User: A glutamate on a helix of this bacterial cytochrome c domain-containing protein meets two loops of a nanobody binder. What surrounds it?

Target: MKKNNMKYIITLVALVVLTSCGDSKKETKATTPIPKKEIKKTPLEASVARGREIYRENCVTCHMTSGKGVPGAFPPLNPSNWLTEKRTESIHAVKYGLKGPIEVNGQSYDNIMLSLGLENDEVVDVMNYTIQTWNSGDIVTLEEVEAVEK

Starting nanobody: EVQVVESGGGLVQPGGSLRLSCAASGFPASEEVGRMAWYRQAPGNQHERVAIIYRNGATYYRDSVKGRFTISRDNAKNTGYLQMNSLKSEDTAVYYCATRIILRSPGSEGEQYWGQGTQVTVSS

Modelled complex:
């Protein structure tokens, strides 16, 4: 009686082993691609990457994903003469908010922009994102942002 | 009710390692976890920000921890991690996770939530 059970156990084990070996995925390629080393981001590229998410979390509701704003309501950032010609004022607006009439790209705007509660390094990053993505200008630095007082 | 829960603190010798975790829960499906940050406070000092990770994986580190600490996140689990290597006595502090909960649709100001803190002690 026990010999028949041993034969079944041995047979099942042998079949399972052969099936498992046969079902192993073949490496069909002679060489696995060597992954290239990840290129380290420059400080500016890292700032822009952080700034993109800061923009998405804080700015998109008014200025839109594209940075085009809303005609007559919220000024564009893509492009914006403020980001290229009024950089200090743009930093001030992000830090402290903005009210009163302004002109952006030849158009008047008179809505209120509330202070966003960003820390100074977050202001650096979102300014670099908007400038580098849609405008032009030198890197915004923490020293520059810190120097802008209320 | 939004909850932010830290874990992984403890006592370790100088040069040792710890891994902190920060899990966020209790927000509706219309919301998601935005930036996650680690702050620390030693007795008698102000809070200082140690590291930030954004939802897209972009990071910021305090200079004193660069190269020793690595922040990461798992967006599917709403969990962030701080791997702390080469720990020094000056890393002794209570570590707090600060997590912003935001709408999934574009761009309202999110609220920031704090965990209770987890003690990290680096002592020989």
């Amino acid at each position: 009686m026990k010999k028949n059970n041993m034969k079944y156990i041995i047979t099942l084990v042998a079949l399972v082993v052969l099936t498992s070996c046969g079902d192993s995925k073949k490496e069909t390629k002679a060489t696995t691609p060597i992954p290239k080393k990840e290129i380290k981001k420059t400080p500016l590229e890292a700032s822009v990457a952080r700034g993109r998410e800061i923009y998405r979390e804080n700015c998109v509701t008014c200025h839109m994903t594209s940075g085009k704003g809303v005609p007559g309501a919220f000024p564009p950032l893509n492009p914006s003469n403020w980001l290229t010609e009024k950089r200090t004022e743009s930093i001030h607006a992000v830090k402290y908010g903005l009210k009163g009439p302004i002109e952006v790209n030849g158009q008047s705007y008179d809505n209120i922009m509330l202070s966003l509660g960003l820390e100074n390094d977050e202001v650096v990053d979102v300014m670099n994102y908007t400038i580098q993505t849609w405008n032009s200008g030198d890197i915004v630095t923490l020293e520059e942002v810190e120097a802008v007082e209320k | 009710e939004v909850q932010v829960v830290e874990s992984g603190g403890g006592l370790v010798q100088p040069g040792g390692s710890l891994r902190l975790s920060c899990a966020a829960s209790g927000f509706p499906a219309s919301e998601e976890v935005g930036r996650m940050a680690w702050y620390r406070q030693a007795p008698g000092n102000q809070h200082e920000r140690v590291a930030i990770i954004y939802r897209n994986g972009a990071t910021y580190y305090r200079d004193s921890v660069k190269g020793r600490f690595t922040i990461s996140r798992d967006n599917a689990k709403n969990t962030g991690y701080l791997q702390m290597n080469s720990l020094k006595s000056e890393d002794t502090a209570v570590y707090y996770c600060a997590t912003r909960i935001i709408l999934r649709s574009p761009g309202s100001e999110g609220e920031q939530y704090w965990g209770q803190g987890t003690q990290v002690t680096v002592s020989s």

Expert: That is target Glu57, contacted by binder Arg35 in CDR1 and Arg100 and Ile102 in CDR3. Nearby, target Glu119, Asp121 and Glu122 form an acidic patch facing binder Arg35, Tyr39, Arg49 and Tyr54. Numbering is sequential along each chain, not by an antibody scheme. All structures and outcomes here are computed predictions, not measurements.

User: Would changing Gly110 to Pro make the binder better?

Expert: Probably, yes, and the substitution is carried forward. This CDR3 glycine has no stable contact, whereas proline rests against target Asn58. The pose shifts: binder Arg100 gains a salt bridge to target Glu122, while binder Gly107 loses its hydrogen bond to target Thr61. Proline may also help by stiffening the loop.

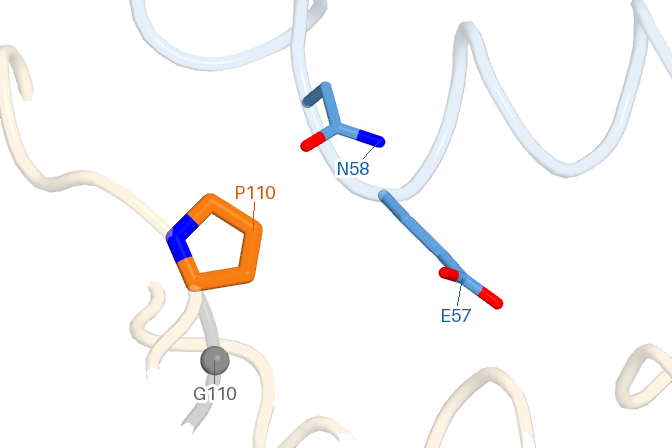
Gly110 to Pro near target Glu57 and Asn58, with the old residue gray, the new one orange and the target blue. The close-ups each come from a single predicted structure, whose polar contacts are dashed; the text follows the consensus of the predictions, so the two can differ.

User: With Leu103 to Gln, is it worse or better than the best design so far?

Expert: It is predicted to bind about the same, so leucine stays. This CDR3 residue only grazes target Thr61, and glutamine finds no lasting partner in the shifted pose, so there seems little to lose.

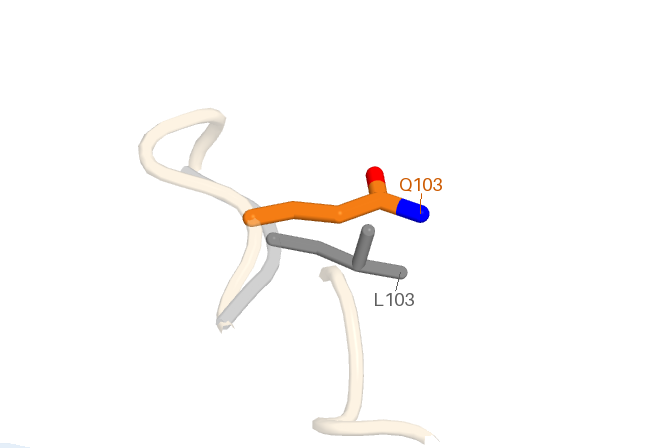
Leu103 to Gln, with the old binder laid onto the new pose.

User: Predict the effect of Thr59 to Glu on complex formation.

Expert: It should be unaffected, and threonine stays. In CDR2, a marginal contact with target Arg50 becomes a backbone hydrogen bond, which makes no direct use of glutamate's charge.

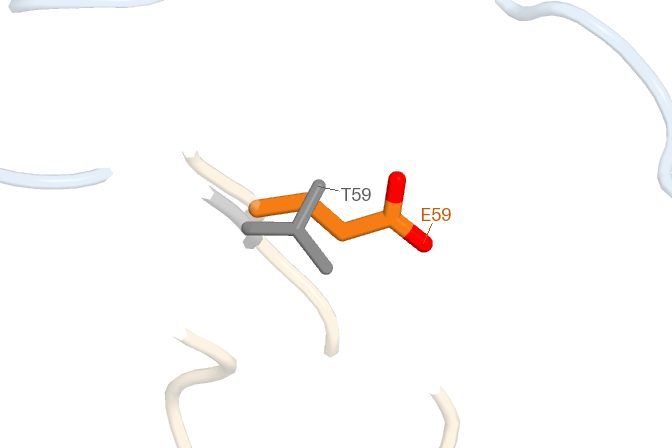
Thr59 to Glu in the binder.

User: How would you characterise the impact of Ser105 to Thr on the bound state?

Expert: Its modelled stability is unaltered, although the pose moves. Both small hydroxyl residues merely brush target Thr61 from CDR3, and the extra methyl group finds no evident use. Serine remains.

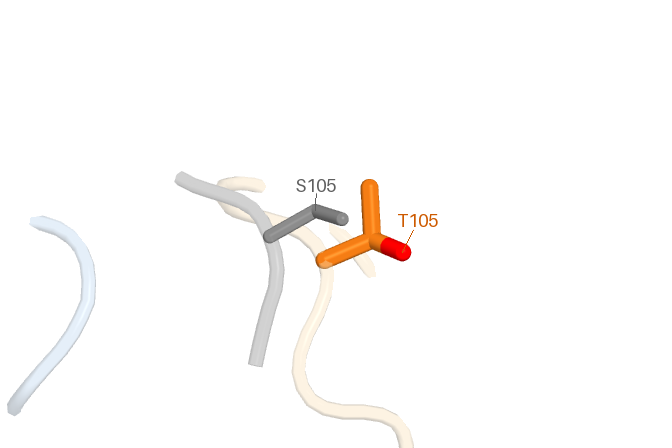
Ser105 to Thr in the binder.

User: Are Glu32 to Met and Arg35 to Lys tolerated together?

Expert: No, predicted affinity falls, and neither CDR1 substitution is kept. Methionine gives up the salt bridge to target Arg56. Lysine still bonds to target Glu57 and Glu122 but loses Glu119, perhaps because it cannot span two acids as arginine's broad tip does. Binder Tyr39 and Arg49 also lose their bonds to Glu119, and Arg100 its bridge to Glu122. The round cannot apportion the blame.

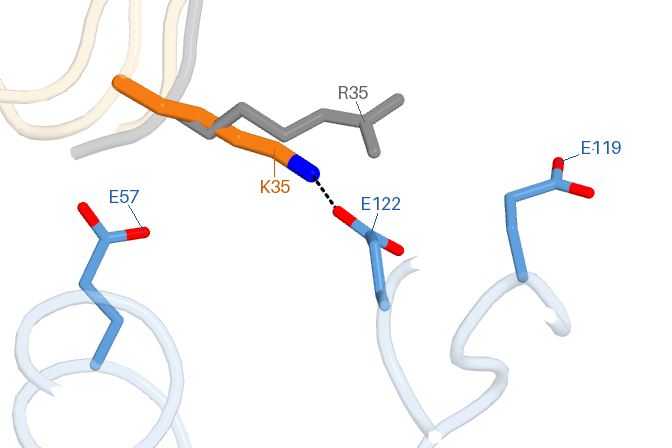
Arg35 to Lys with target Glu57, Glu119 and Glu122.

User: Does a variant with Ile102 to Tyr and Ser105 to Tyr match, exceed or fall short of the best design so far?

Expert: Its predicted binding falls short, so both CDR3 substitutions are dropped. Tyr102 keeps isoleucine's packing against target Glu57 and adds a hydrogen bond to target Arg56, while Tyr105, like serine, only skims Thr61. As the pose moves, binder Tyr60 settles against target Arg50, but binder Pro110 loses its packing on Asn58. That rearrangement may outweigh the new bond.

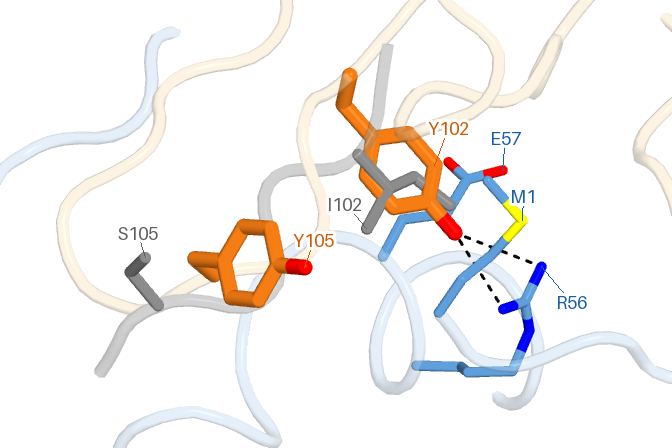
Ile102 to Tyr and Ser105 to Tyr with target Met1, Arg56 and Glu57.

User: Would Ile102 to Tyr with Pro110 to Gln improve the binder?

Expert: Probably not; it looks worse and is set aside. Tyr102 again contacts target Arg56 and Glu57 in a shifted pose, and Gln110 replaces proline's packing on target Asn58 with a hydrogen bond. Both Tyr102 variants lack that packing, so its loss, the bulky tyrosine or both could be responsible.

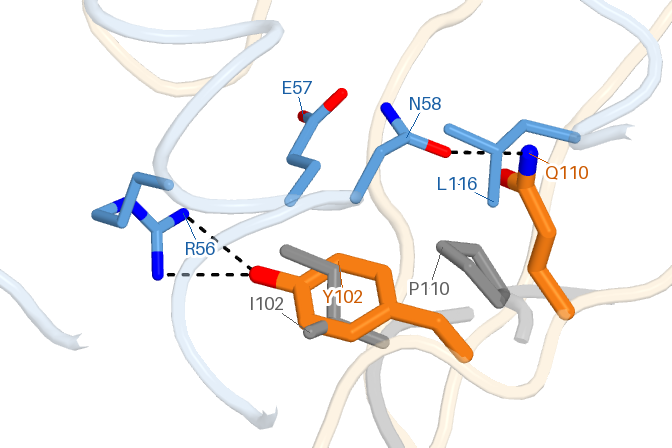
Ile102 to Tyr and Pro110 to Gln with target Arg56, Glu57, Asn58 and Leu116.

User: Is the binder weaker or stronger after Gly34 to Tyr?

Expert: It is predicted to be far weaker, so glycine stays. This CDR1 residue lightly touches target Glu57. With tyrosine, no reliable binding arrangement emerges, leaving no contacts to explain the result. Possibly the ring has no room, or the loop needs glycine's flexibility.

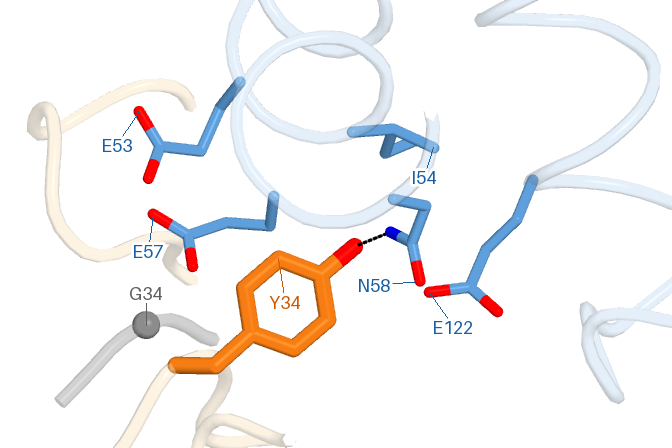
Gly34 to Tyr with target Glu53, Ile54, Glu57, Asn58 and Glu122.

User: What do you predict for complex formation with Glu32 to Ile?

Expert: It is predicted to be strongly disfavoured, and glutamate stays. The salt bridge to target Arg56 disappears, isoleucine holds no steady contact, and in the altered pose binder Arg35 loses its bridge to target Glu119. Lost charge pairing may contribute, but it does not explain why the drop exceeds that of the earlier variant containing Met32.

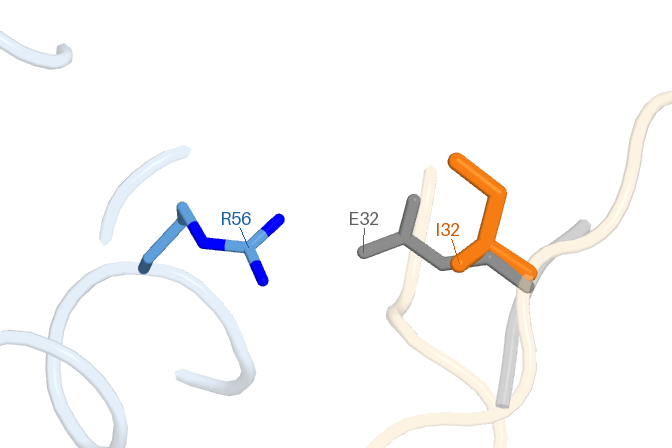
Glu32 to Ile with target Arg56.

User: How do Ile102 to Lys and Arg104 to Thr affect the bound state?

Expert: It is predicted to be stabilised, and both CDR3 substitutions join Pro110. Lys102 packs against target Arg56 as well as Glu57, despite sharing the arginine's charge. Thr104 makes a backbone hydrogen bond to target Thr61, which Arg104 hardly reaches. The pose shifts, bonding binder Arg100 and Leu103 to the backbone of target Gly117 and Glu57, respectively. These gains apparently outweigh Pro110's lost packing and the approach of binder Glu32 to the like-charged target Glu53. Neither substitution can be credited alone.

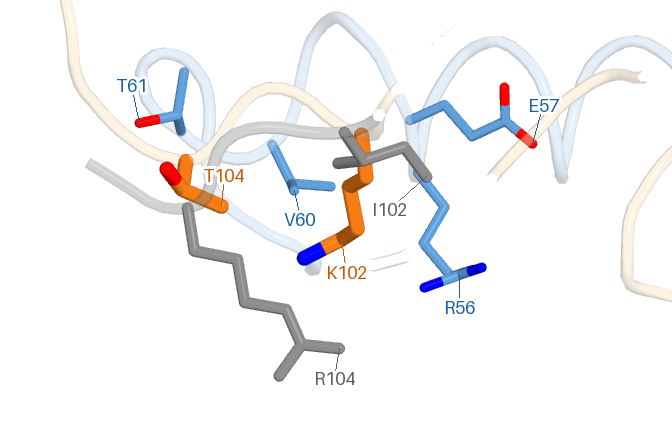
Ile102 to Lys and Arg104 to Thr with target Arg56, Glu57, Val60 and Thr61, the old binder laid onto the new pose.

User: Is Ser108 to Tyr tolerated?

Expert: No, affinity is expected to drop, so serine stays. From CDR3 it just reaches target Leu114, whereas tyrosine finds no stable partner. The ring may displace the loop: the pose changes, binder Arg100 loses its bond to target Gly117, and binder Arg35 its packing on target Glu122.

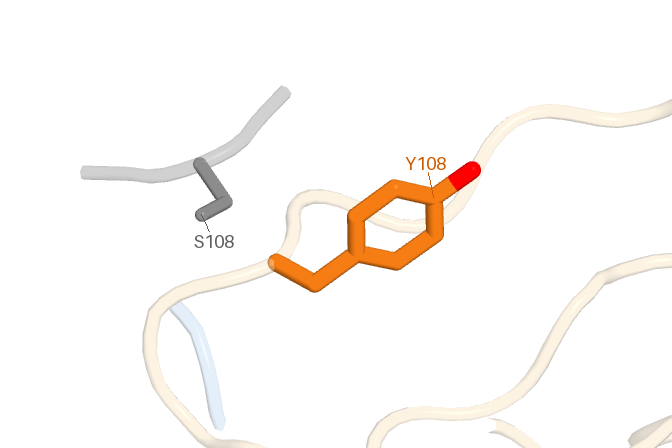
Ser108 to Tyr, with the old binder laid onto the new pose.

User: With Ser30 to Asp and Ser105 to Glu, does binding match, exceed or fall short of the best design so far?

Expert: Predicted binding matches it, and neither is adopted. Position 30 in CDR1 has no lasting contact either way. Position 105 keeps the backbone hydrogen bond it now makes to target Thr61, which plausibly depends little on the side chain.

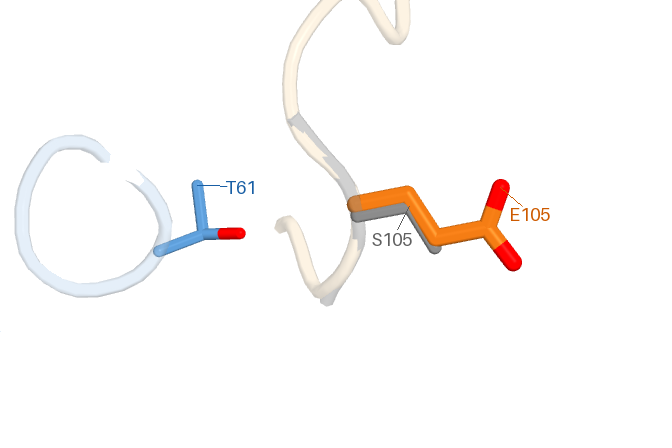
Ser105 to Glu with target Thr61.

User: Would Arg55 to Tyr and Asn56 to Glu make the binder better?

Expert: Probably, yes, and this CDR2 pair is carried forward. Tyr55 removes a positive charge beside target Arg56 and makes a backbone hydrogen bond to target Glu57. Binder Glu56 keeps asparagine's packing on target Glu53 and adds a backbone hydrogen bond, despite their like charges. In the new pose, binder Ile52 and Tyr54 lie against target Glu122, and Tyr54 against Glu57 too, while the salt bridges from binder Glu32 to Arg56 and Arg35 to Glu119 go. Closer CDR2 packing may explain the gain, which belongs to the pair.

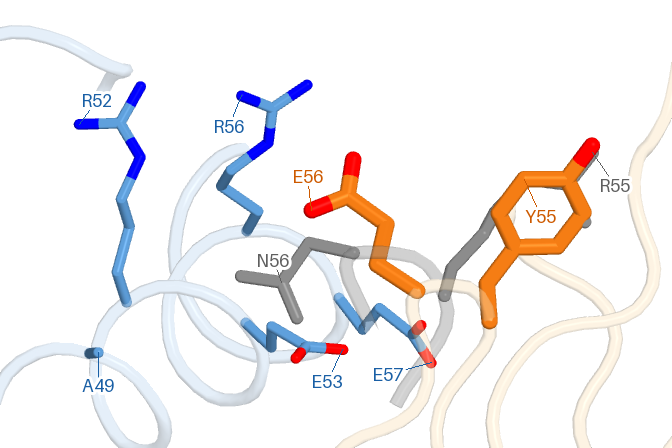
Arg55 to Tyr and Asn56 to Glu with target Ala49, Arg52, Glu53, Arg56 and Glu57.

User: Is it a worse or better binder after Ile52 to Leu and Tyr60 to Pro?

Expert: It is predicted to bind worse, so both CDR2 substitutions are dropped. Tyr60 lies across target Arg50, Ile54, Asp121, Glu122 and Asp125, hydrogen bonding to the last; proline reaches only Arg50. Leu52 loses isoleucine's contact with Glu122, and binder Tyr54 packs less widely. New salt bridges from binder Arg35 and Arg49 to target Glu119 do not compensate. The missing ring is a likely cause, though it is not isolated.

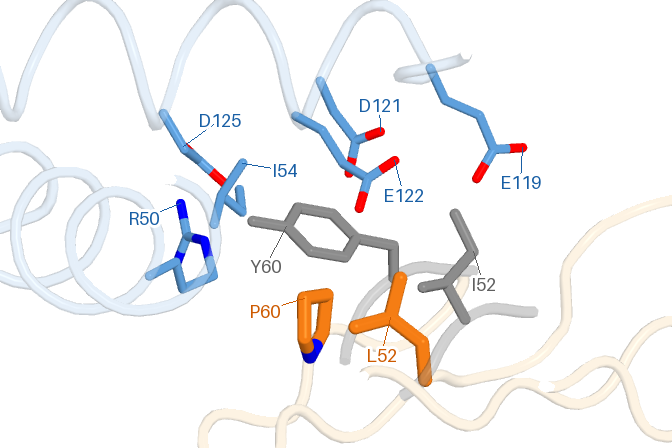
Ile52 to Leu and Tyr60 to Pro with target Arg50, Ile54, Glu119, Asp121, Glu122 and Asp125.

User: Predict the outcome of Tyr61 to Phe for complex formation.

Expert: No change is predicted, and tyrosine stays. Either ring at this CDR2 position only grazes target Asp121, suggesting that the hydroxyl contributes little.

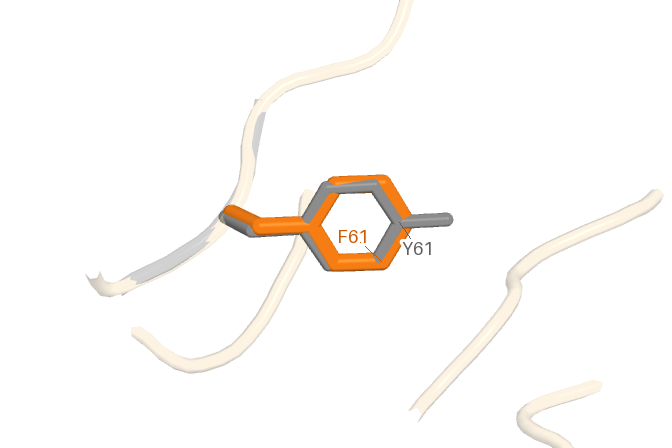
Tyr61 to Phe in the binder.

User: What does Tyr54 to Gly do to the bound state?

Expert: The modelled complex is greatly destabilised, so tyrosine is retained. Its ring sits against target Glu53, Ile54, Glu57 and Glu122, with a hydrogen bond to Glu122. Glycine scarcely touches Glu53 and Glu57, presumably leaving a gap. Binder Tyr55 switches its backbone bond from Glu57 to Glu53, and binder Gly107 loses its bond to target Thr61. New packing, such as binder Pro106 on target Phe74, does not make up for this.

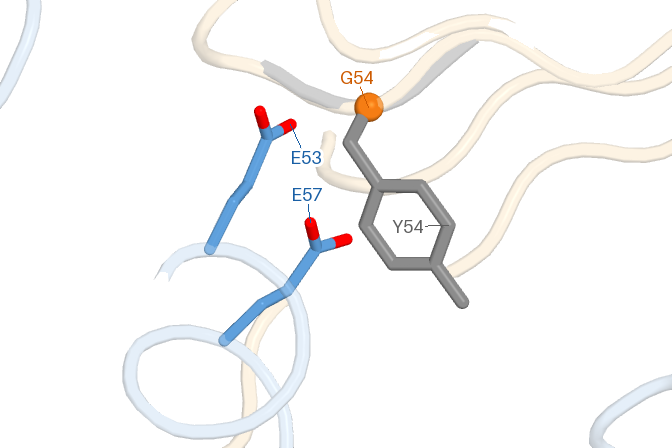
Tyr54 to Gly with target Glu53 and Glu57, the old binder laid onto the new pose.

User: Are Arg35 to His and Tyr55 to Lys tolerated?

Expert: No, computed affinity declines, and neither is kept. His35 engages target Glu57 more closely but lacks arginine's salt bridge to target Glu122. Lys55 trades the backbone bond to Glu57 for a faint contact with target Glu53. The pose shifts, and binder Arg49 swaps target Asp121 for Glu122, while binder Arg100 gains a bridge to Glu57 and loses its bond to target Leu116. Either substitution could be responsible.

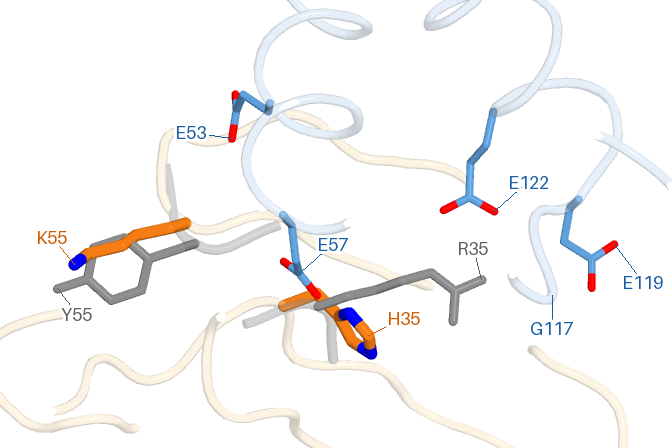
Arg35 to His and Tyr55 to Lys with target Glu53, Glu57, Gly117, Glu119 and Glu122.

User: Which design ranks best overall?

Expert: The one combining Gly110 to Pro, Ile102 to Lys, Arg104 to Thr, Arg55 to Tyr and Asn56 to Glu. It is predicted to bind far better than the start, with a confidently modelled interface.

Its sequence: EVQVVESGGGLVQPGGSLRLSCAASGFPASEEVGRMAWYRQAPGNQHERVAIIYYEGATYYRDSVKGRFTISRDNAKNTGYLQMNSLKSEDTAVYYCATRIKLTSPGSEPEQYWGQGTQVTVSS

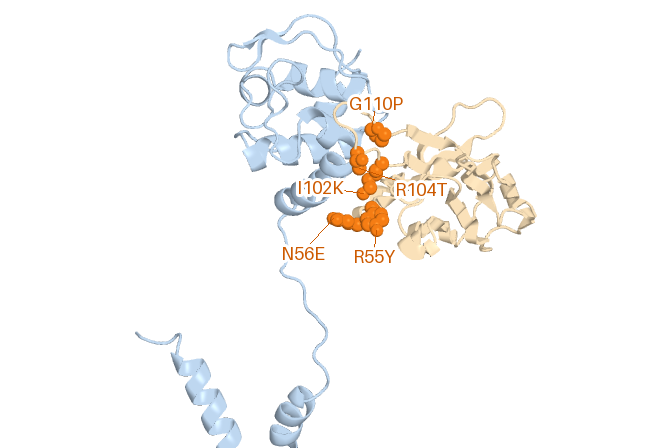
The whole final complex, with the target pale blue, the binder pale orange and side chains that differ from the start as orange spheres.

User: What does this target want from a binder?

Expert: The predictions favour positive charges and hydrogen bond donors facing the acidic patch: binder Arg35 at target Glu122, and framework Arg49 and Tyr39 at Asp121 and Glu119. They also favour broad aromatic packing on the helices, from binder Tyr54 most clearly and probably Tyr60, with Ile52 alongside.

Binder positions 55 to 58 make backbone bonds to target Glu53 and Glu57, and the best variant has an uncharged tyrosine at 55. In CDR3, Arg100 bonds to target Asn58, Leu116 and Gly117, while Gly107 and Ser108 hold target Thr61. That loop fares best with Pro110 and the pair of Lys102 and Thr104.

The predictions argue against removing the Tyr54 ring, putting bulky rings at binder 34 or 108 and, less certainly, replacing Arg35 or placing tyrosine at 102. Variants with a hydrophobic residue at binder 32 also fare poorly, although the best design does without that position's salt bridge. Substitutions at marginal contacts such as binder 59, 61 and 103 bring no predicted gain.